The target is the BON domain of the uncharacterized protein in the gshII 5' region of Anaplasma centrale.

Target sequence (residues unprefixed): DDAAILIKINKELFQHGIFSSITVRVSEGRVLLTGTVDSPDKRLKAERVAWQQSEVKEVVNEIAVDK

Starting antibody Fv (heavy chain H:, light chain L:, each numbered sequentially): VH: EVQLVESGGGLVQPGGSLRLSCAASGFTFSDYEMNWVRQAPGKGLEWVGEIGSSRNGGTTHYAESVKGRFTISRDDSKNSLYLQMNSLKTEDTAVYYCARDSSHYLEEEKDELGEMPWGQGTTVTVSS VL: DIVMTQTPLSLSVTPGQPASISCKSSQSLDLDEEVVFLNWVLQKPGQSPQRLIYEASKRASGVPDRFSGSGSGTDFTLKISRVEAEDVGVYYCMQDLLYDTFGQGTKLEIK

Computed backbone of the complex, before any changes:
């Protein structure tokens, strides 16, 4: 369920302190990540969080890194 | 049926150590985050800490009151959750519960919609 | 940490009458406005806790419809439309947005 995937990703992003920097869109198991973070580690963490969810088929990471 | 059974409680002196166990059955243990919650005599519920599922890397988080003294671990092959308690203090006296993550927004478990299974608790008494 | 504050801390109710419990959080529990991470938990005398309400207003499986929850943001309410003897116990609000934090509890008694 796309809504369940979205909720879980957003909760985990919040717990890692990067929720406010990132916008998540989910459609048919495809996750789009957009936004701006201040380090490559945060961009990578957001992608890992998305892939950790069951039923995710694709993750498109368009998050920009801007110190 | 989901069941969580705590064990390992007992009487221990301040500064001592104790290891609690929680045996899980009736669900795919490895898929769930697990929590420890305690309740001092006559007091309310206090979250102790959590451990993530294998999918989440098994990361742990602790309440400030126990950080550095307690360690949560899990053994998915045994469907077991553990709480190692070191440097115990009298204020750690409580009934300790294990509880399954409150993943109430997932639909996979219709028979348990909105439920957050808890064990029956095991009592730890820290006293001279 | 998200602090949860309940009022009242004790409530004495005549059977058949309504009861209402308030819970306030130190920060919003509405993440992206689609899910509210607020729960109500009941601990009956001598028993383990059980969840009554999740997402502020949704009843867990097996919970009677005389229990209802409402609220958003930082202000939440649990209502019991007609209190029964089996409803005695301690009611906790609990947030599960940033780990878990419980309110102080509200003890419900029958007078």

All structures and binding outcomes here are predicted by modelling the complex, not measured.

## Candidate 1

What happens with H:Asn56 to Gln, H:His104 to Ile and L:Asp32 to Asn?

Result: The modelled interaction gets stronger, making this the parent. H:Gln56 turns glancing contacts into a hydrogen bond with Glu12 and packing against Gln52, plausibly through its extra reach. L:Asn32 settles against Phe19, while H:Ile104 makes no lasting contact. No single swap can be credited.

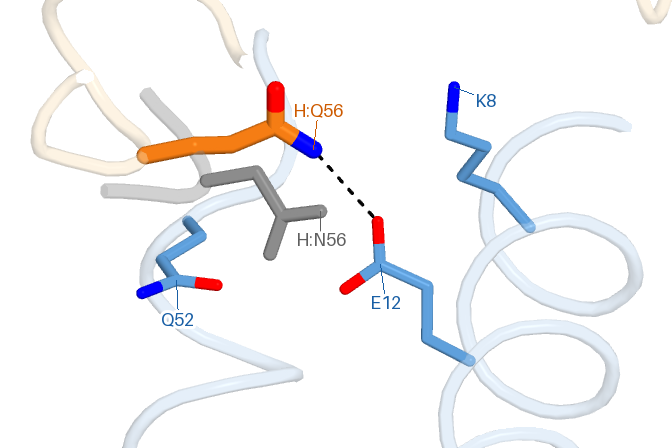
H:Asn56 to Gln (old side chain gray, new orange), with target Lys8, Glu12 and Gln52 (blue). The close-ups each come from a single predicted structure, whose polar contacts are dashed; some don't hold up in repeat predictions, and the text doesn't count them.

## Candidate 2

What about H:Gln56 to Lys, L:Glu33 to Met and L:Phe37 to Trp?

Result: This is a far poorer predicted binder, with no reliable placement. Lysine may disrupt the Glu12 hydrogen bond, or tryptophan may crowd Ile7 and Lys11.

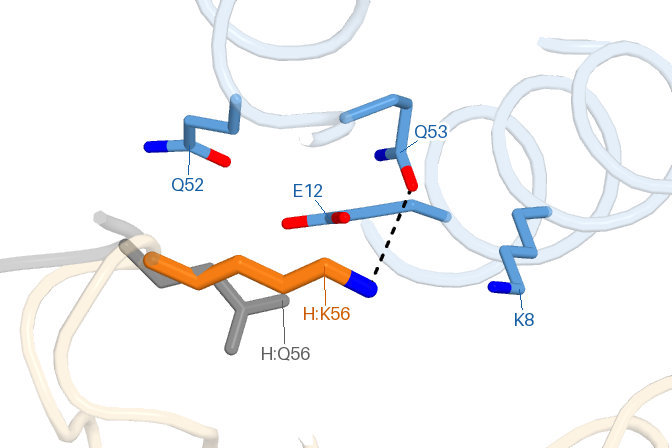
H:Gln56 to Lys, with Lys8, Glu12, Gln52 and Gln53.

## Candidate 3

How does H:Tyr105 to Ala fare?

Result: The swap is predicted to be damaging, and the binding geometry becomes uncertain. The parent's ring covers Ala4 and Ile7, a nonpolar patch that alanine is probably too small to cover.

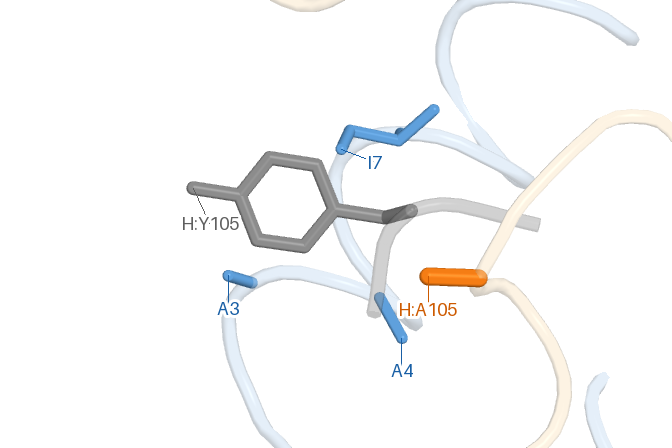
H:Tyr105 to Ala, with Ala3, Ala4 and Ile7.

## Candidate 4

What does H:Lys110 to Arg do?

Result: It is predicted to be tolerated, and the parent stays. Neither residue holds a target contact from this CDR-H3 position, though some contacts appear elsewhere.

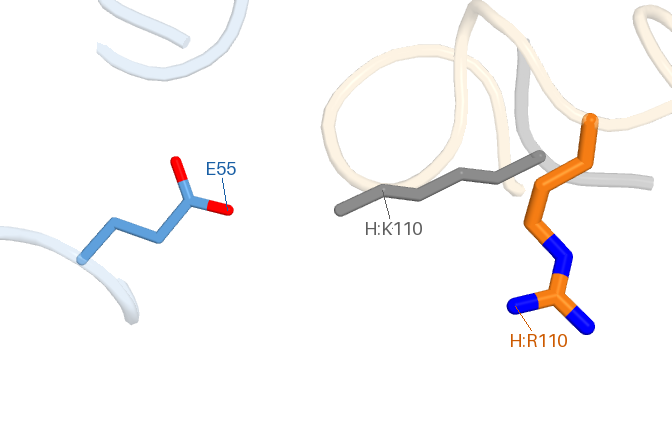
H:Lys110 to Arg, with Glu55.

## Candidate 5

What follows from H:Lys110 to Pro, L:Glu33 to Asn and L:Tyr99 to Gly?

Result: The candidate scores far below the parent and docks uncertainly. Of the original residues, only L:Tyr99 even grazes the target, at Gln15, so contacts explain little. Proline and glycine may disturb loop shape.

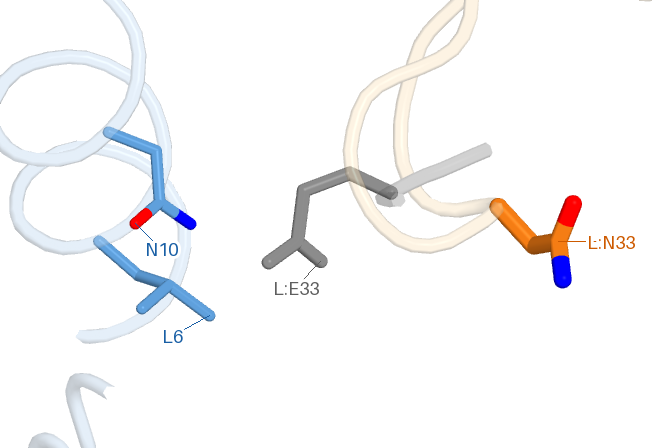
L:Glu33 to Asn, with Leu6 and Asn10.

## Candidate 6

And H:Lys110 to Leu, L:Leu31 to Ile and L:Glu33 to Asn?

Result: The predicted effect is strongly negative, leaving no dependable complex. L:Leu31 nestles against Asn10, Phe14 and Phe19, where isoleucine's different branching may fit poorly.

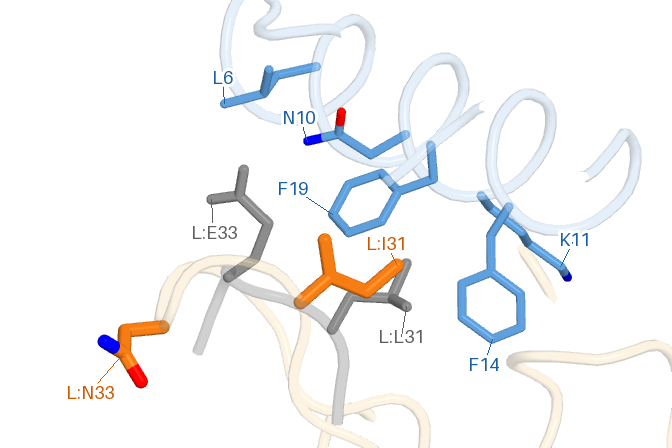
L:Leu31 to Ile and L:Glu33 to Asn, with Asn10, Phe14 and Phe19.

## Candidate 7

How do H:Arg55 to His, L:Leu97 to His and L:Leu98 to Tyr fare?

Result: The modelled interaction gets much weaker, and its geometry is unresolved. All three swaps alter contact residues: H:Arg55 meets Gln52 and Ser54, and the leucines cover Phe14 and Gln15. Any could be responsible.

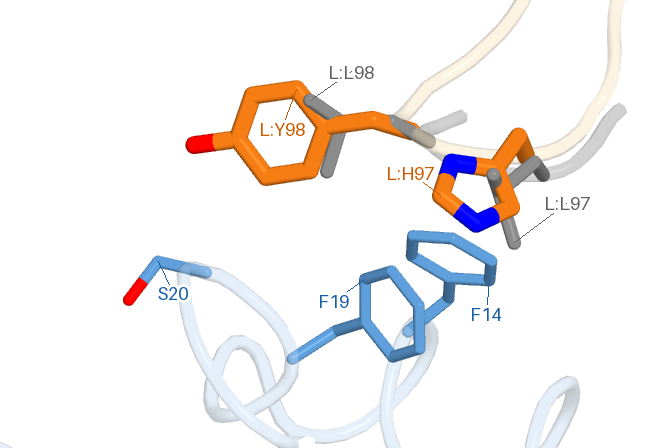
L:Leu97 to His and L:Leu98 to Tyr, with Phe14 and Phe19, parent overlaid on the new pose.

## Candidate 8

What about H:Glu33 to Tyr, H:Lys110 to Tyr and L:Leu31 to Trp?

Result: Together they are predicted to be severely damaging, with no trustworthy placement. H:Tyr33 cannot keep the salt bridge to Lys8, and tryptophan may overfill the space beside Phe14 and Phe19.

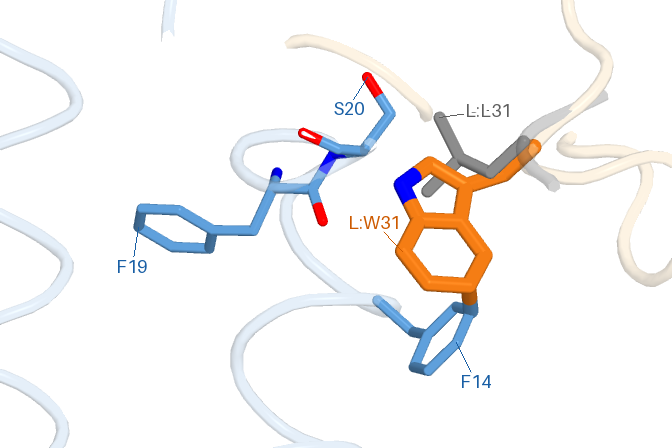
L:Leu31 to Trp, with Phe14 and Phe19, parent overlaid on the new pose.

## Candidate 9

What comes of H:Asp111 to Asn, L:Leu31 to Ile and L:Glu33 to Asn?

Result: This scores far below the parent, again without settled docking. The light-chain pair shared with candidate 6 is the likely cause, especially the swap at L:Leu31, the only steady contact among the three.

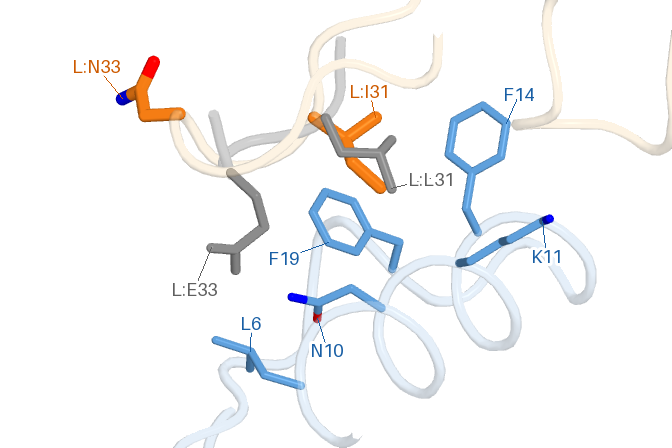
L:Leu31 to Ile and L:Glu33 to Asn, with Asn10, Phe14 and Phe19.

## Candidate 10

And H:Arg55 to Ser, L:Phe37 to Asp and L:Leu97 to Tyr?

Result: This is a much poorer predicted binder, of uncertain orientation. Aspartate puts charge where a ring covers nonpolar Ile7, which is probably costly. The other swaps may also disturb packing at Gln52 and Phe14.

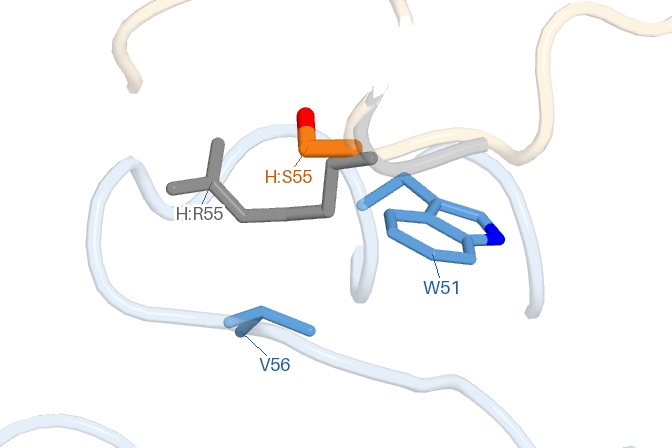
H:Arg55 to Ser, with Trp51 and Val56, parent overlaid on the new pose.

## Candidate 11

What happens with H:Gly52 to Lys, H:Gly57 to Glu and H:Leu106 to Val?

Result: The set is predicted to be advantageous and becomes the parent. Where glycine makes no stable contact, H:Lys52 forms a salt bridge with Glu12 and a hydrogen bond with Gln15. H:Glu57 brushes Arg48 and Gln52, and H:Val106 gives up a faint contact with Asp1. Complementary charges in CDR-H2 plausibly help, though no swap is isolated.

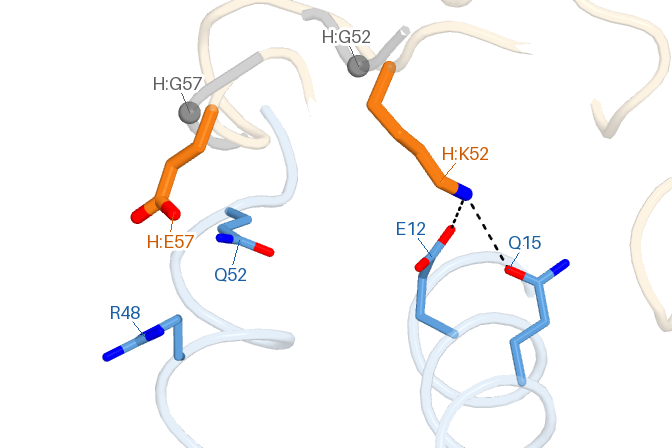
H:Gly52 to Lys and H:Gly57 to Glu, with Glu12, Gln15, Arg48 and Gln52.

## Candidate 12

How do H:Asp101 to Glu, H:Lys110 to Tyr and L:Leu98 to Lys fare?

Result: The predicted effect is about neutral, so the parent stays. The longer H:Glu101 gains a salt bridge to Lys8, L:Lys98 keeps the packing against Phe14 and Gln15, and H:Tyr110 stays out of steady contact. The added bridge brings no evident net gain.

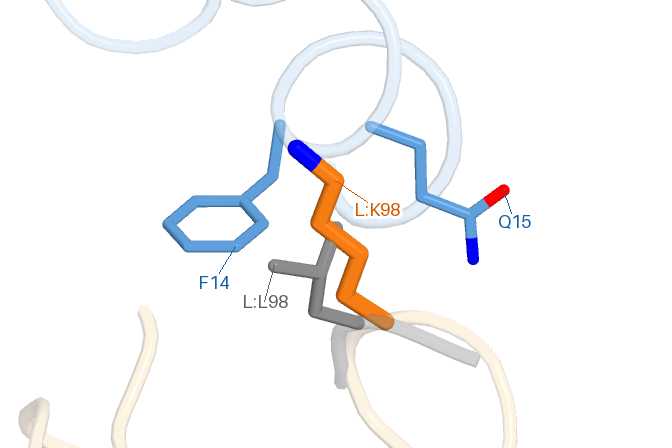
L:Leu98 to Lys, with Phe14 and Gln15.

## Candidate 13

What does H:Glu107 to Gly do?

Result: It gives a better predicted binder and is carried forward. The glutamate rests against Asp1 and close to Glu55, both acidic, so removing it probably relieves repulsion. Glycine only skims the target, while H:Tyr105 gains contact with Ile7.

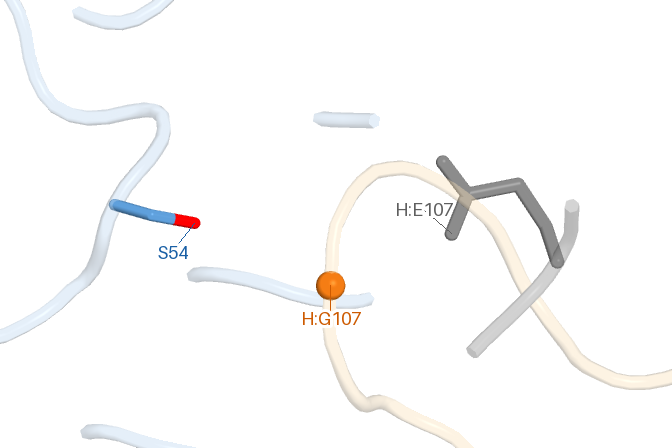
H:Glu107 to Gly, with Ser54, parent overlaid on the new pose.

## Candidate 14

What about L:Asn32 to Trp, L:Asp96 to Tyr and L:Leu98 to Tyr?

Result: The modelled interaction gets far weaker. L:Trp32 adds packing against Ile7 and Asn10, and L:Tyr98 against Phe14. However, hydrogen bonds from H:Gln56 to Glu12 and from the L:Leu97 backbone to Gln15 disappear. The bulky rings may distort the fit.

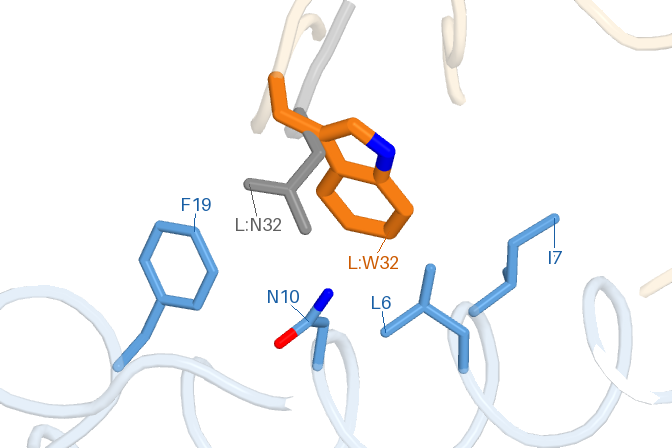
L:Asn32 to Trp, with Leu6, Ile7, Asn10 and Phe19.

## Candidate 15

What follows from H:Tyr105 to Ser, L:Glu33 to Asn and L:Glu34 to Ile?

Result: The predicted effect is negative. H:Ser105 keeps contact with Ile7 but loses Ala4 and Lys8, and the light-chain swaps add only marginal contact. As in candidate 3, the ring seems to matter.

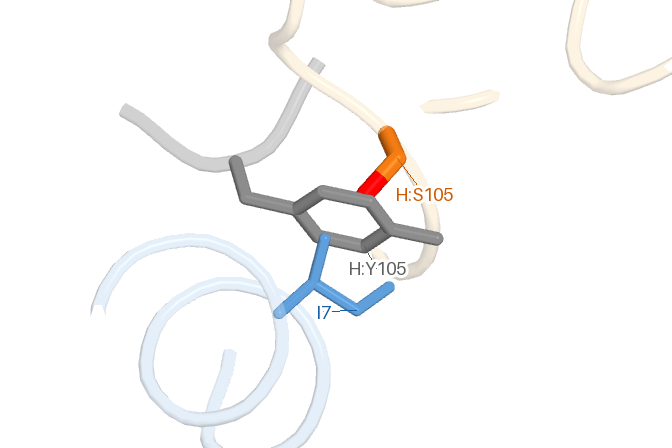
H:Tyr105 to Ser, with Ile7, parent overlaid on the new pose.

## Candidate 16

And H:Asp101 to Glu, L:Glu34 to Leu and L:Leu98 to Lys?

Result: This scores above the parent and replaces it. H:Glu101 and H:Glu33 both gain salt bridges to Lys8, and L:Lys98 reaches Phe14 as well as Gln15. L:Leu34 has no steady contact. Two of these swaps appear in the neutral candidate 12, so the benefit may depend on the third swap or the changed parent.

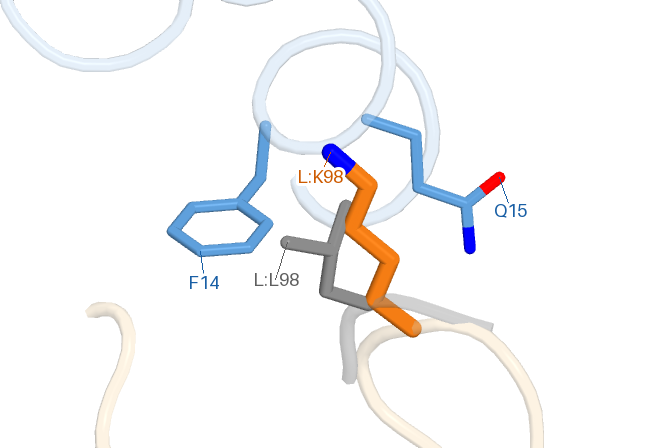
L:Leu98 to Lys, with Phe14 and Gln15.

## Candidate 17

How does L:Val35 to Phe fare?

Result: It scores about level with the parent and is not kept. Both side chains lie against Ile7, so the extra bulk apparently adds little.

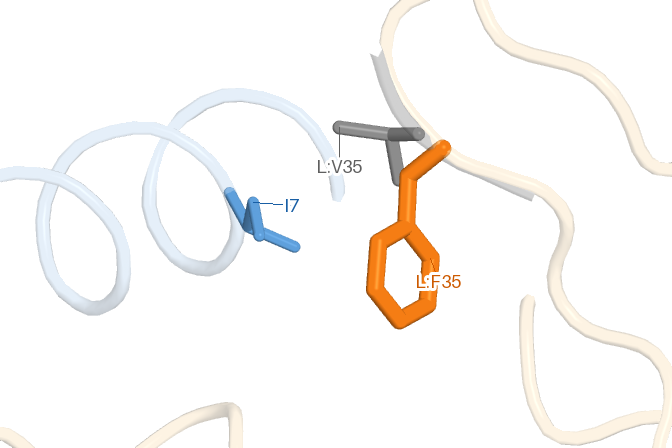
L:Val35 to Phe, with Ile7.

## Candidate 18

What does L:Lys98 to Phe do?

Result: The swap is predicted to be tolerated, leaving the parent in place. Both residues contact Phe14 and Gln15, suggesting that packing matters more here than charge.

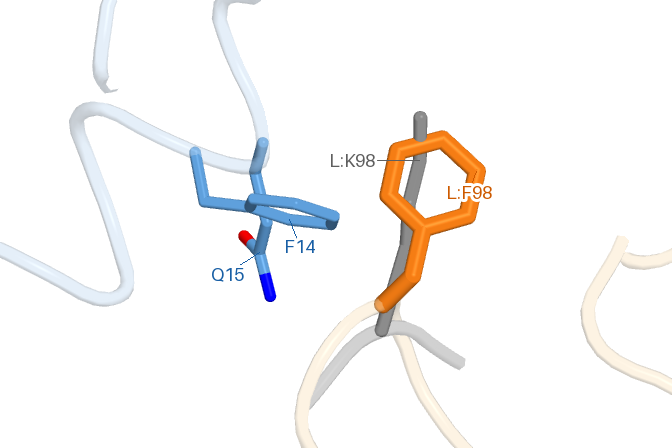
L:Lys98 to Phe, with Phe14 and Gln15.

## What does this target want?

Candidate 16 is the overall best, a far better predicted binder than the start.

Its sequence: VH: EVQLVESGGGLVQPGGSLRLSCAASGFTFSDYEMNWVRQAPGKGLEWVGEIKSSRQEGTTHYAESVKGRFTISRDDSKNSLYLQMNSLKTEDTAVYYCARESSIYVGEEKDELGEMPWGQGTTVTVSS VL: DIVMTQTPLSLSVTPGQPASISCKSSQSLDLNELVVFLNWVLQKPGQSPQRLIYEASKRASGVPDRFSGSGSGTDFTLKISRVEAEDVGVYYCMQDLKYDTFGQGTKLEIK

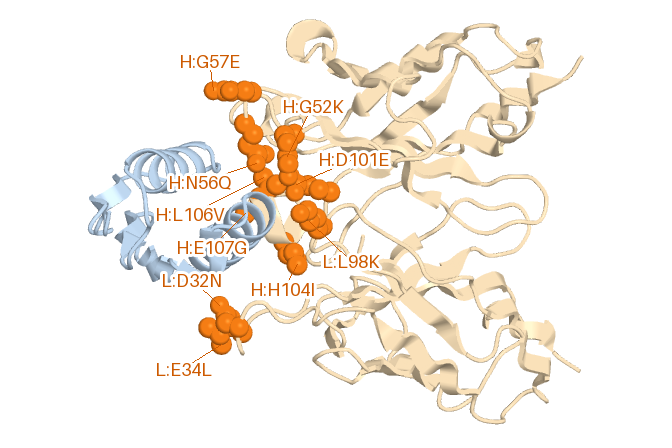
The final complex, with the target pale blue, the binder pale orange and side chains changed from the start as orange spheres.

The predictions favor matched charges on the heavy chain: acidic H:Glu33 and H:Glu101 for Lys8, H:Glu57 for Arg48, and basic H:Lys52 for Glu12, which also hydrogen-bonds with H:Gln56. The long H:Arg55 lies along Gln52 to Ser54.

They also favor aromatic or aliphatic cover for Ile7, from H:Tyr105, L:Phe37 and L:Val35, and for Phe14, from L:Leu31 and L:Leu97. The backbones of L:Asp96 and L:Leu97 hydrogen-bond to Lys11 and Gln15, while L:98 accepts leucine, lysine or phenylalanine.

Single swaps argue against a small residue at H:105 or glutamate at H:107. Combined swaps suggest, less certainly, avoiding changes to L:Leu31, L:Phe37, L:Leu97 and H:Arg55, or adding several bulky rings to the light-chain loops at once.